The starting design was a 122-residue nanobody set against a bacterial acylphosphatase. All structures and outcomes described here were computed, and none was measured in an experiment.

Target sequence: MEKWHYLIKGKVQGVGFRWYVLNIARRIGISGWVKNLPDGRVEIVAESEPEQLELFTENIKKGHLGQNIYQINIEKAPATGKFKDFNISFS

Starting nanobody: EVQLVESGGGLVQPGRSLTLSCAASGFTFSKYAMGWYRQAPGKQRELVALIFYSLSAYADSVKGRFTISRDNAKNSIYLQMNSLRPEDTALYYCAKDGTTAGDFGEGSADYWGQGTQVTVSS

Numbering runs sequentially along each chain, not by an antibody scheme, and residues belong to the nanobody unless marked as the target's. CDR2 lay across the target's helical Trp19 and its loop residues Ile88 and Phe90. CDR3 met the target's Gly14 to Gly16 loop and neighbouring Arg18. Each trial altered the baseline, meaning the best design so far.

The first trial combined Y58H in CDR2 with G102Q in CDR3, where the original backbones hydrogen-bonded to target Asn87 and Trp19, respectively. Predicted binding was reduced. The variant could not be placed reliably, and neither substitution can be blamed alone.

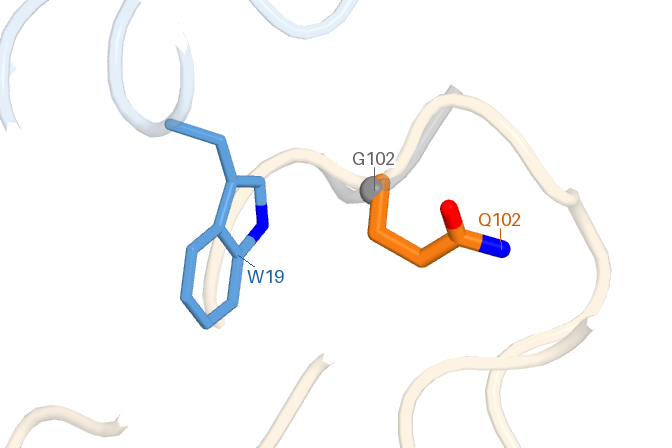
G102Q beside target Trp19, with the old residue in gray, the new in orange and the target in blue. Throughout, dashed lines are the polar contacts of just the one model drawn; only those that persist from model to model count as bonds in the text.

Trial 2 made G102W alone, at the glycine bonded to target Trp19. It ranked worse, again with an uncertain pose. This part of the loop may need glycine's flexibility or lack room for a large side chain.

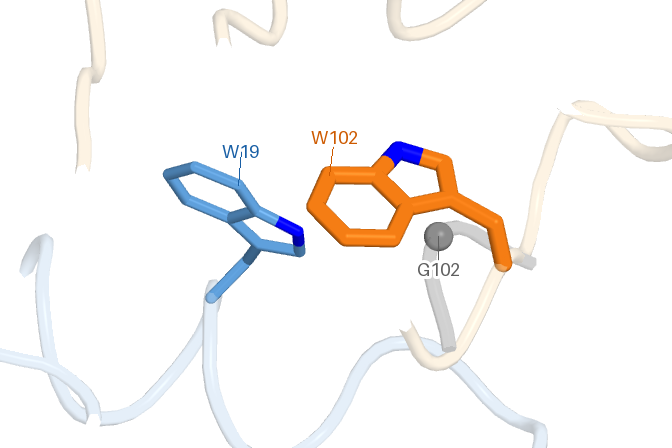
G102W with target Trp19.

In trial 3, G105D replaced a CDR3 glycine that had no consistent target contact. The modelled interface improved, and this became the baseline. Asp105 took over from Glu106 in forming a salt bridge to target Arg18, while Ala101 and Phe104 lost backbone hydrogen bonds. Either the new charge pair or a less flexible loop could have helped.

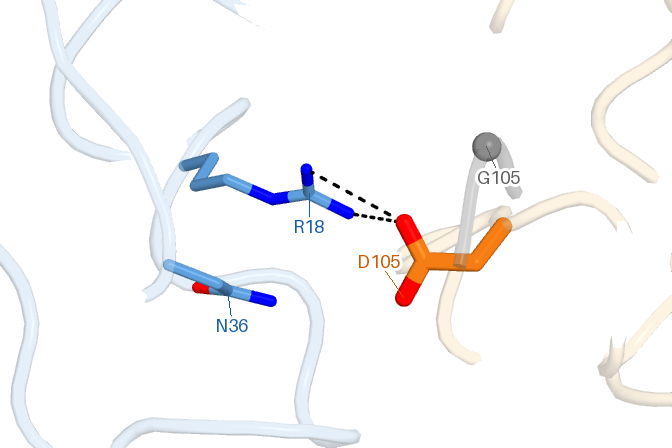
G105D with target Arg18 and Asn36.

Trial 4 tested L50F, at a CDR2 leucine resting against target Trp19 and Phe90. Predicted affinity fell. Phenylalanine kept both partners, but Ser56 lost its hydrogen bond to target Arg26 and Ala57 parted from target Trp19, suggesting that the larger ring displaced CDR2.

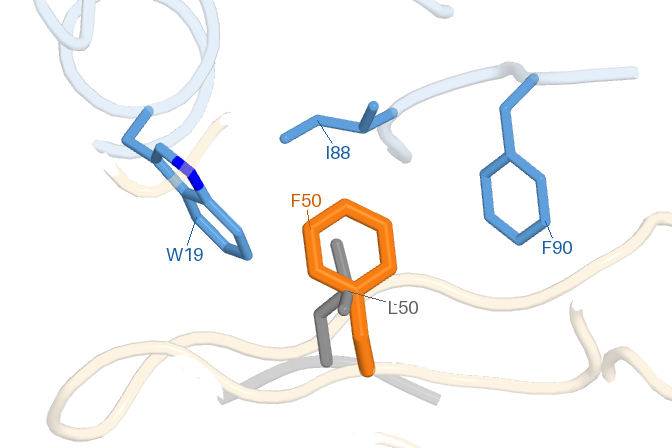
L50F with target Trp19, Ile88 and Phe90.

D105K, in trial 5, reversed the charge paired with target Arg18. Predicted binding was essentially unchanged, and Asp105 stayed. Lysine made no lasting contact, so the salt bridge appeared dispensable. The earlier gain may have come from replacing glycine.

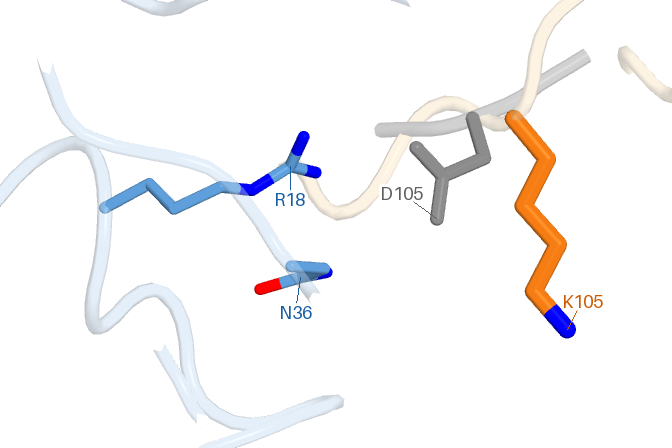
D105K with target Arg18 and Asn36.

Trial 6 introduced F104Y in CDR3, where phenylalanine only grazed target Arg18 and Trp19. The variant ranked worse. Tyrosine brushed just the arginine, a difference too small to explain the result.

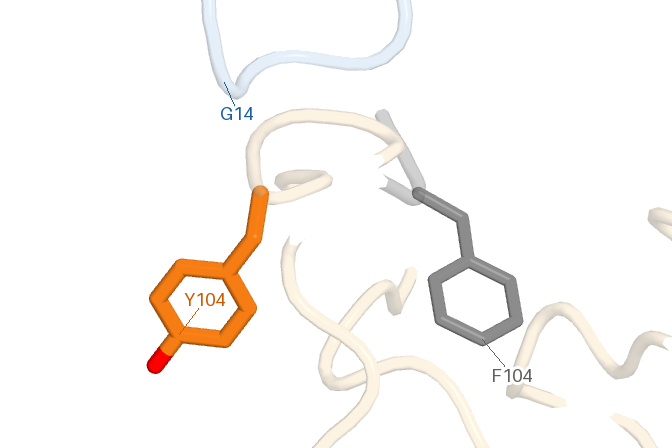
F104Y near target Gly14, with the old binder laid onto the new pose.

Trial 7 paired F52P with D105S, changing a CDR2 contact with target Trp19 and the salt bridge to target Arg18. Predicted affinity fell sharply, and no dependable pose emerged. Since position 105 had tolerated lysine, the likelier cause was proline, which restricts the backbone, though it was not tested alone.

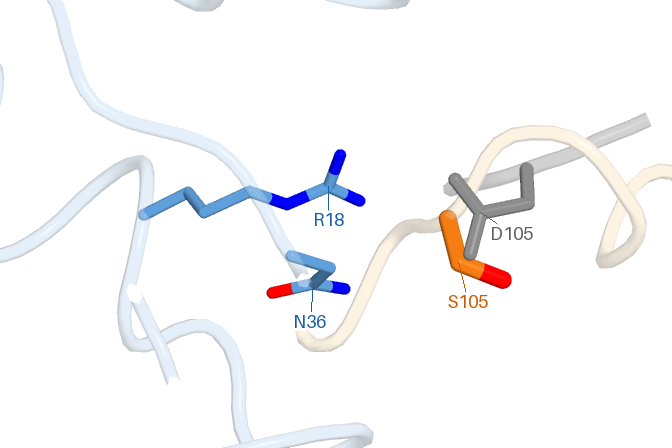
D105S near target Arg18 and Asn36, with the variant laid onto the earlier design's pose.

Trial 8 combined F52R and A101Y, at residues touching target Trp19 and Val15, respectively. The variant was predicted to bind more tightly, and both substitutions entered the baseline. Each new side chain kept its predecessor's partner. Meanwhile, Asp103 exchanged its hydrogen bond to the backbone of target Gly14 for bonds to that of Val15 and Gly16, and its own backbone bonded to target Arg18. Arginine can stack on tryptophan, and tyrosine offers more packing surface than alanine, so either might have helped seat the loops.

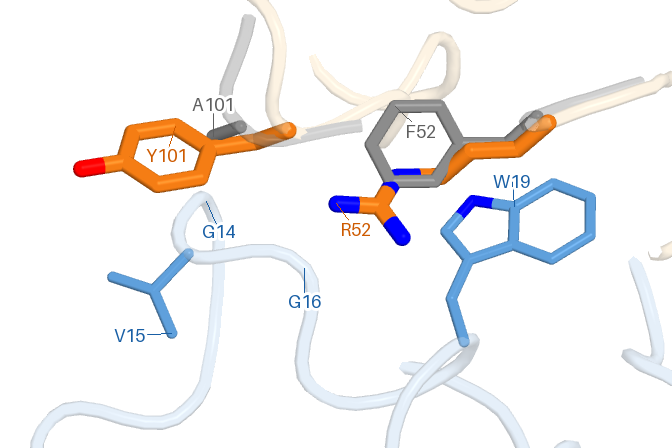
A101Y and F52R with target Gly14, Val15, Gly16 and Trp19.

In trial 9, S54G removed a CDR2 side chain with no regular target partner. The modelled interface deteriorated. Glycine made no contact either, but Ser56 and Gly102 lost their hydrogen bonds and Tyr101 left target Val15. A looser CDR2 may have unsettled the wider interface.

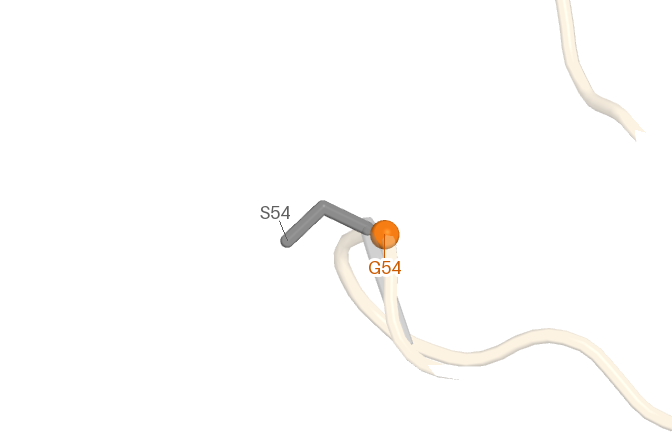
S54G, with no target residue near enough to draw.

Trial 10 joined Y58M with D103L. The Tyr58 backbone had bonded to target Asn87, while Asp103 held the target's Gly14 to Gly16 loop and formed a salt bridge with its Arg18. Predicted binding was greatly reduced, leaving no trustworthy pose. Leucine cannot reproduce a carboxylate's polar bonds, which makes D103L the stronger suspect, although Y58M may have contributed.

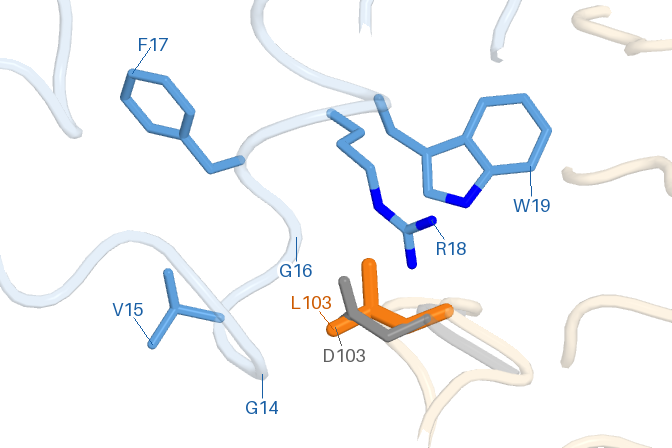
D103L with target residues Gly14 through Trp19.

Trial 11 made T99S, at a CDR3 position without sustained target contact. Predicted affinity dropped. Tyr101 and Asp103 found new hydrogen bonds to the target backbone, but both lost their contacts with target Val15, and Gly102 lost its bond to target Trp19. Threonine's methyl group may have supported the loop's shape.

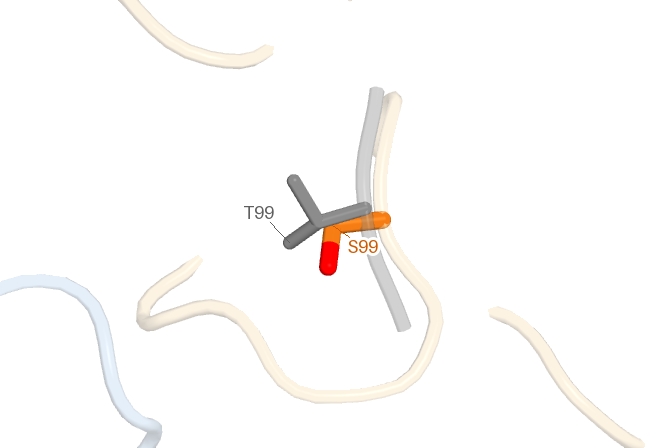
T99S, with no target residue close enough to show.

A57Q, in trial 12, lengthened a CDR2 side chain nestled among target Trp19, Ile88 and Phe90. It ranked far worse. Glutamine additionally reached target Leu22 and Asn87 and bonded to the backbone of target Ile88. However, the Ser56 and Tyr58 hydrogen bonds disappeared, as did the salt bridge from framework Lys63 to target Asp85. The longer side chain probably propped its neighbours away from the surface.

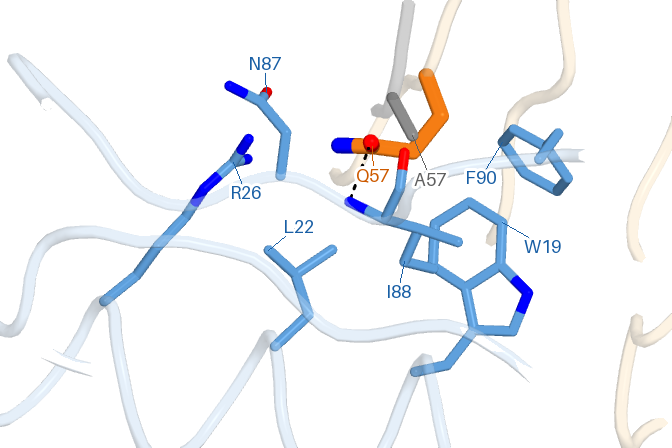
A57Q with target Trp19, Leu22, Arg26, Asn87, Ile88 and Phe90.

Trial 13 tested D110L, at a CDR3 aspartate with no persistent target contact. Predicted binding improved, and Leu110 joined the baseline. Leucine did not engage the target either, so the contacts leave the gain unexplained. An effect on the loop's own conformation is possible.

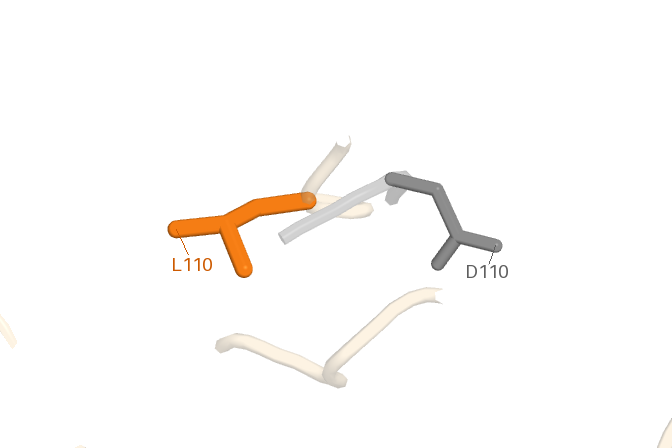
D110L, with no target residue within drawing range.

Trial 14 combined L50S and A57I. In the baseline, Leu50 touched target Trp19 and Phe90, and Ala57 touched target Ile88 and Phe90. The modelled interface deteriorated severely. Serine lost target Phe90, while isoleucine added target Trp19 and Asn87. Lost hydrophobic packing at 50, crowding at 57, or both could have been responsible.

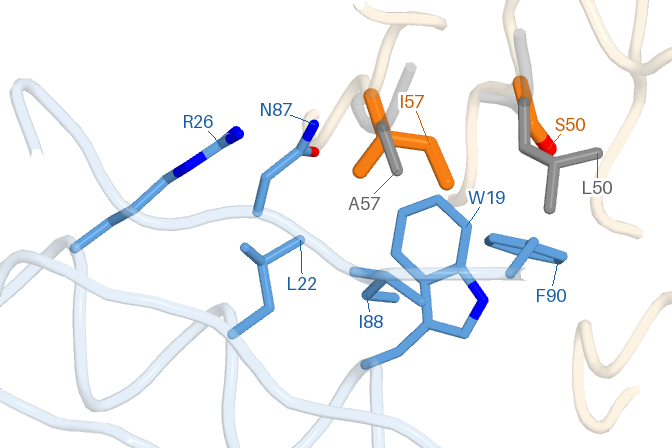
A57I and L50S with target Trp19, Leu22, Arg26, Asn87, Ile88 and Phe90.

In trial 15, Y101M replaced the ring that by then lay against target Gly14 and Val15. The variant was predicted to bind more weakly. Methionine retained only the valine contact, suggesting that a slender chain covered this loop less well.

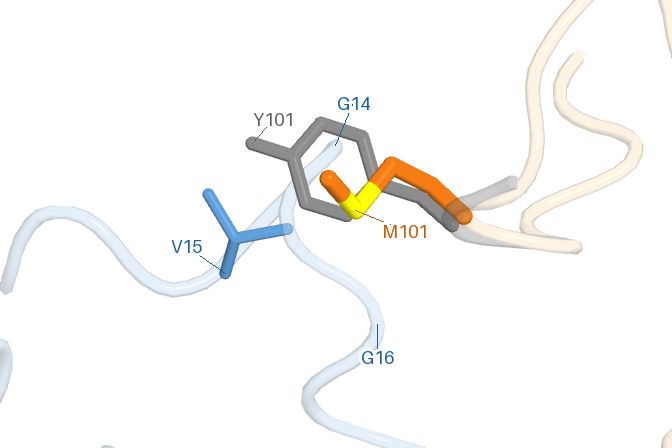
Y101M with target Gly14, Val15 and Gly16.

Trial 16 tried Y101H at the same contact with target Gly14 and Val15. Predicted affinity fell steeply. Histidine made a backbone hydrogen bond to target Gly16 but lost both packing contacts, perhaps because its ring is smaller and more polar.

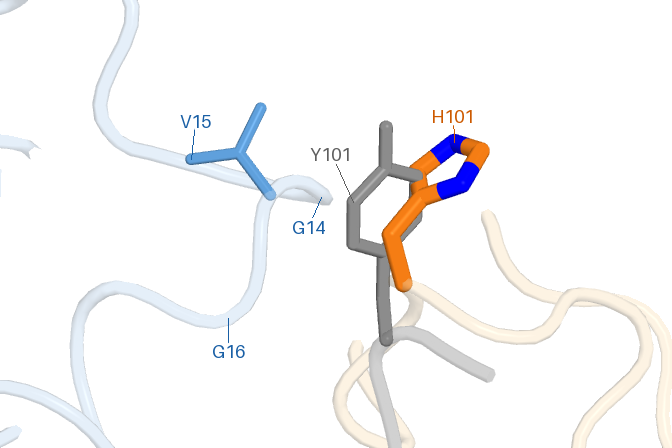
Y101H with target Gly14, Val15 and Gly16.

Trial 17 made L50W, at the leucine lying against target Trp19 and Phe90. It ranked much worse. Tryptophan kept only the first contact, Phe104 came to touch both target rings, and Asp103 lost its backbone bond to target Arg18. The added bulk seems to have rearranged CDR3.

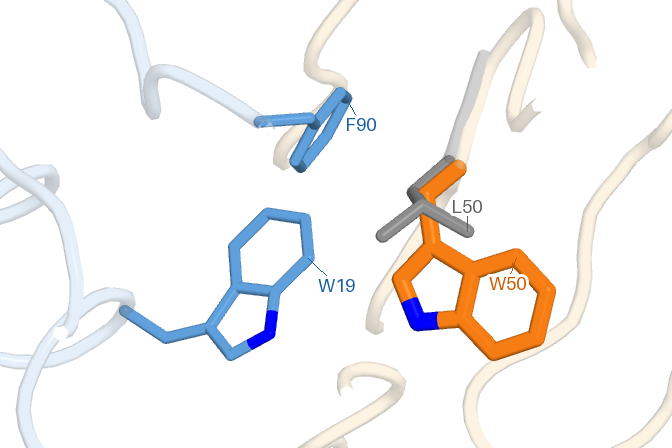
L50W with target Trp19 and Phe90.

The best design came from trial 13. It carried F52R, A101Y, G105D and D110L, had a confidently modelled interface, and ranked far better than the start.

Final nanobody: EVQLVESGGGLVQPGRSLTLSCAASGFTFSKYAMGWYRQAPGKQRELVALIRYSLSAYADSVKGRFTISRDNAKNSIYLQMNSLRPEDTALYYCAKDGTTYGDFDEGSALYWGQGTQVTVSS

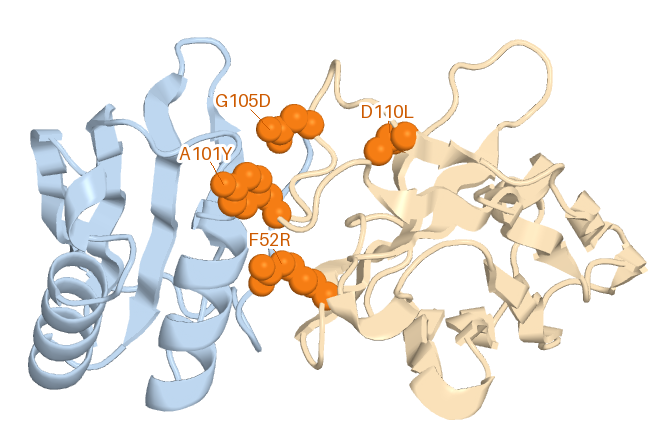
The final complex, with the target in pale blue, the binder in pale orange and the substituted side chains as orange spheres.

Against this target, the predictions favored a close CDR2 fit over target Trp19, Ile88 and Phe90. That meant a medium-sized hydrophobic leucine at 50 and a small alanine at 57, with arginine or phenylalanine at 52 covering the tryptophan. This fit preserved the backbone hydrogen bonds of Ser56 and Tyr58 and the Lys63 salt bridge. In CDR3, they favored tyrosine's broad ring at 101, glycine at 102, and an aspartate at 103 engaging both the target's loop backbone and its Arg18.

Around these main contacts, the predictions preferred Ser54, Thr99, Phe104 and Leu110, and accepted either charge at 105. They argued against added bulk at 50, 57 or 102, smaller side chains at 101 and, less certainly, proline at 52 or loss of the carboxylate at 103. New contacts were no guarantee of better predicted binding, especially when they cost the existing CDR2 hydrogen bonds.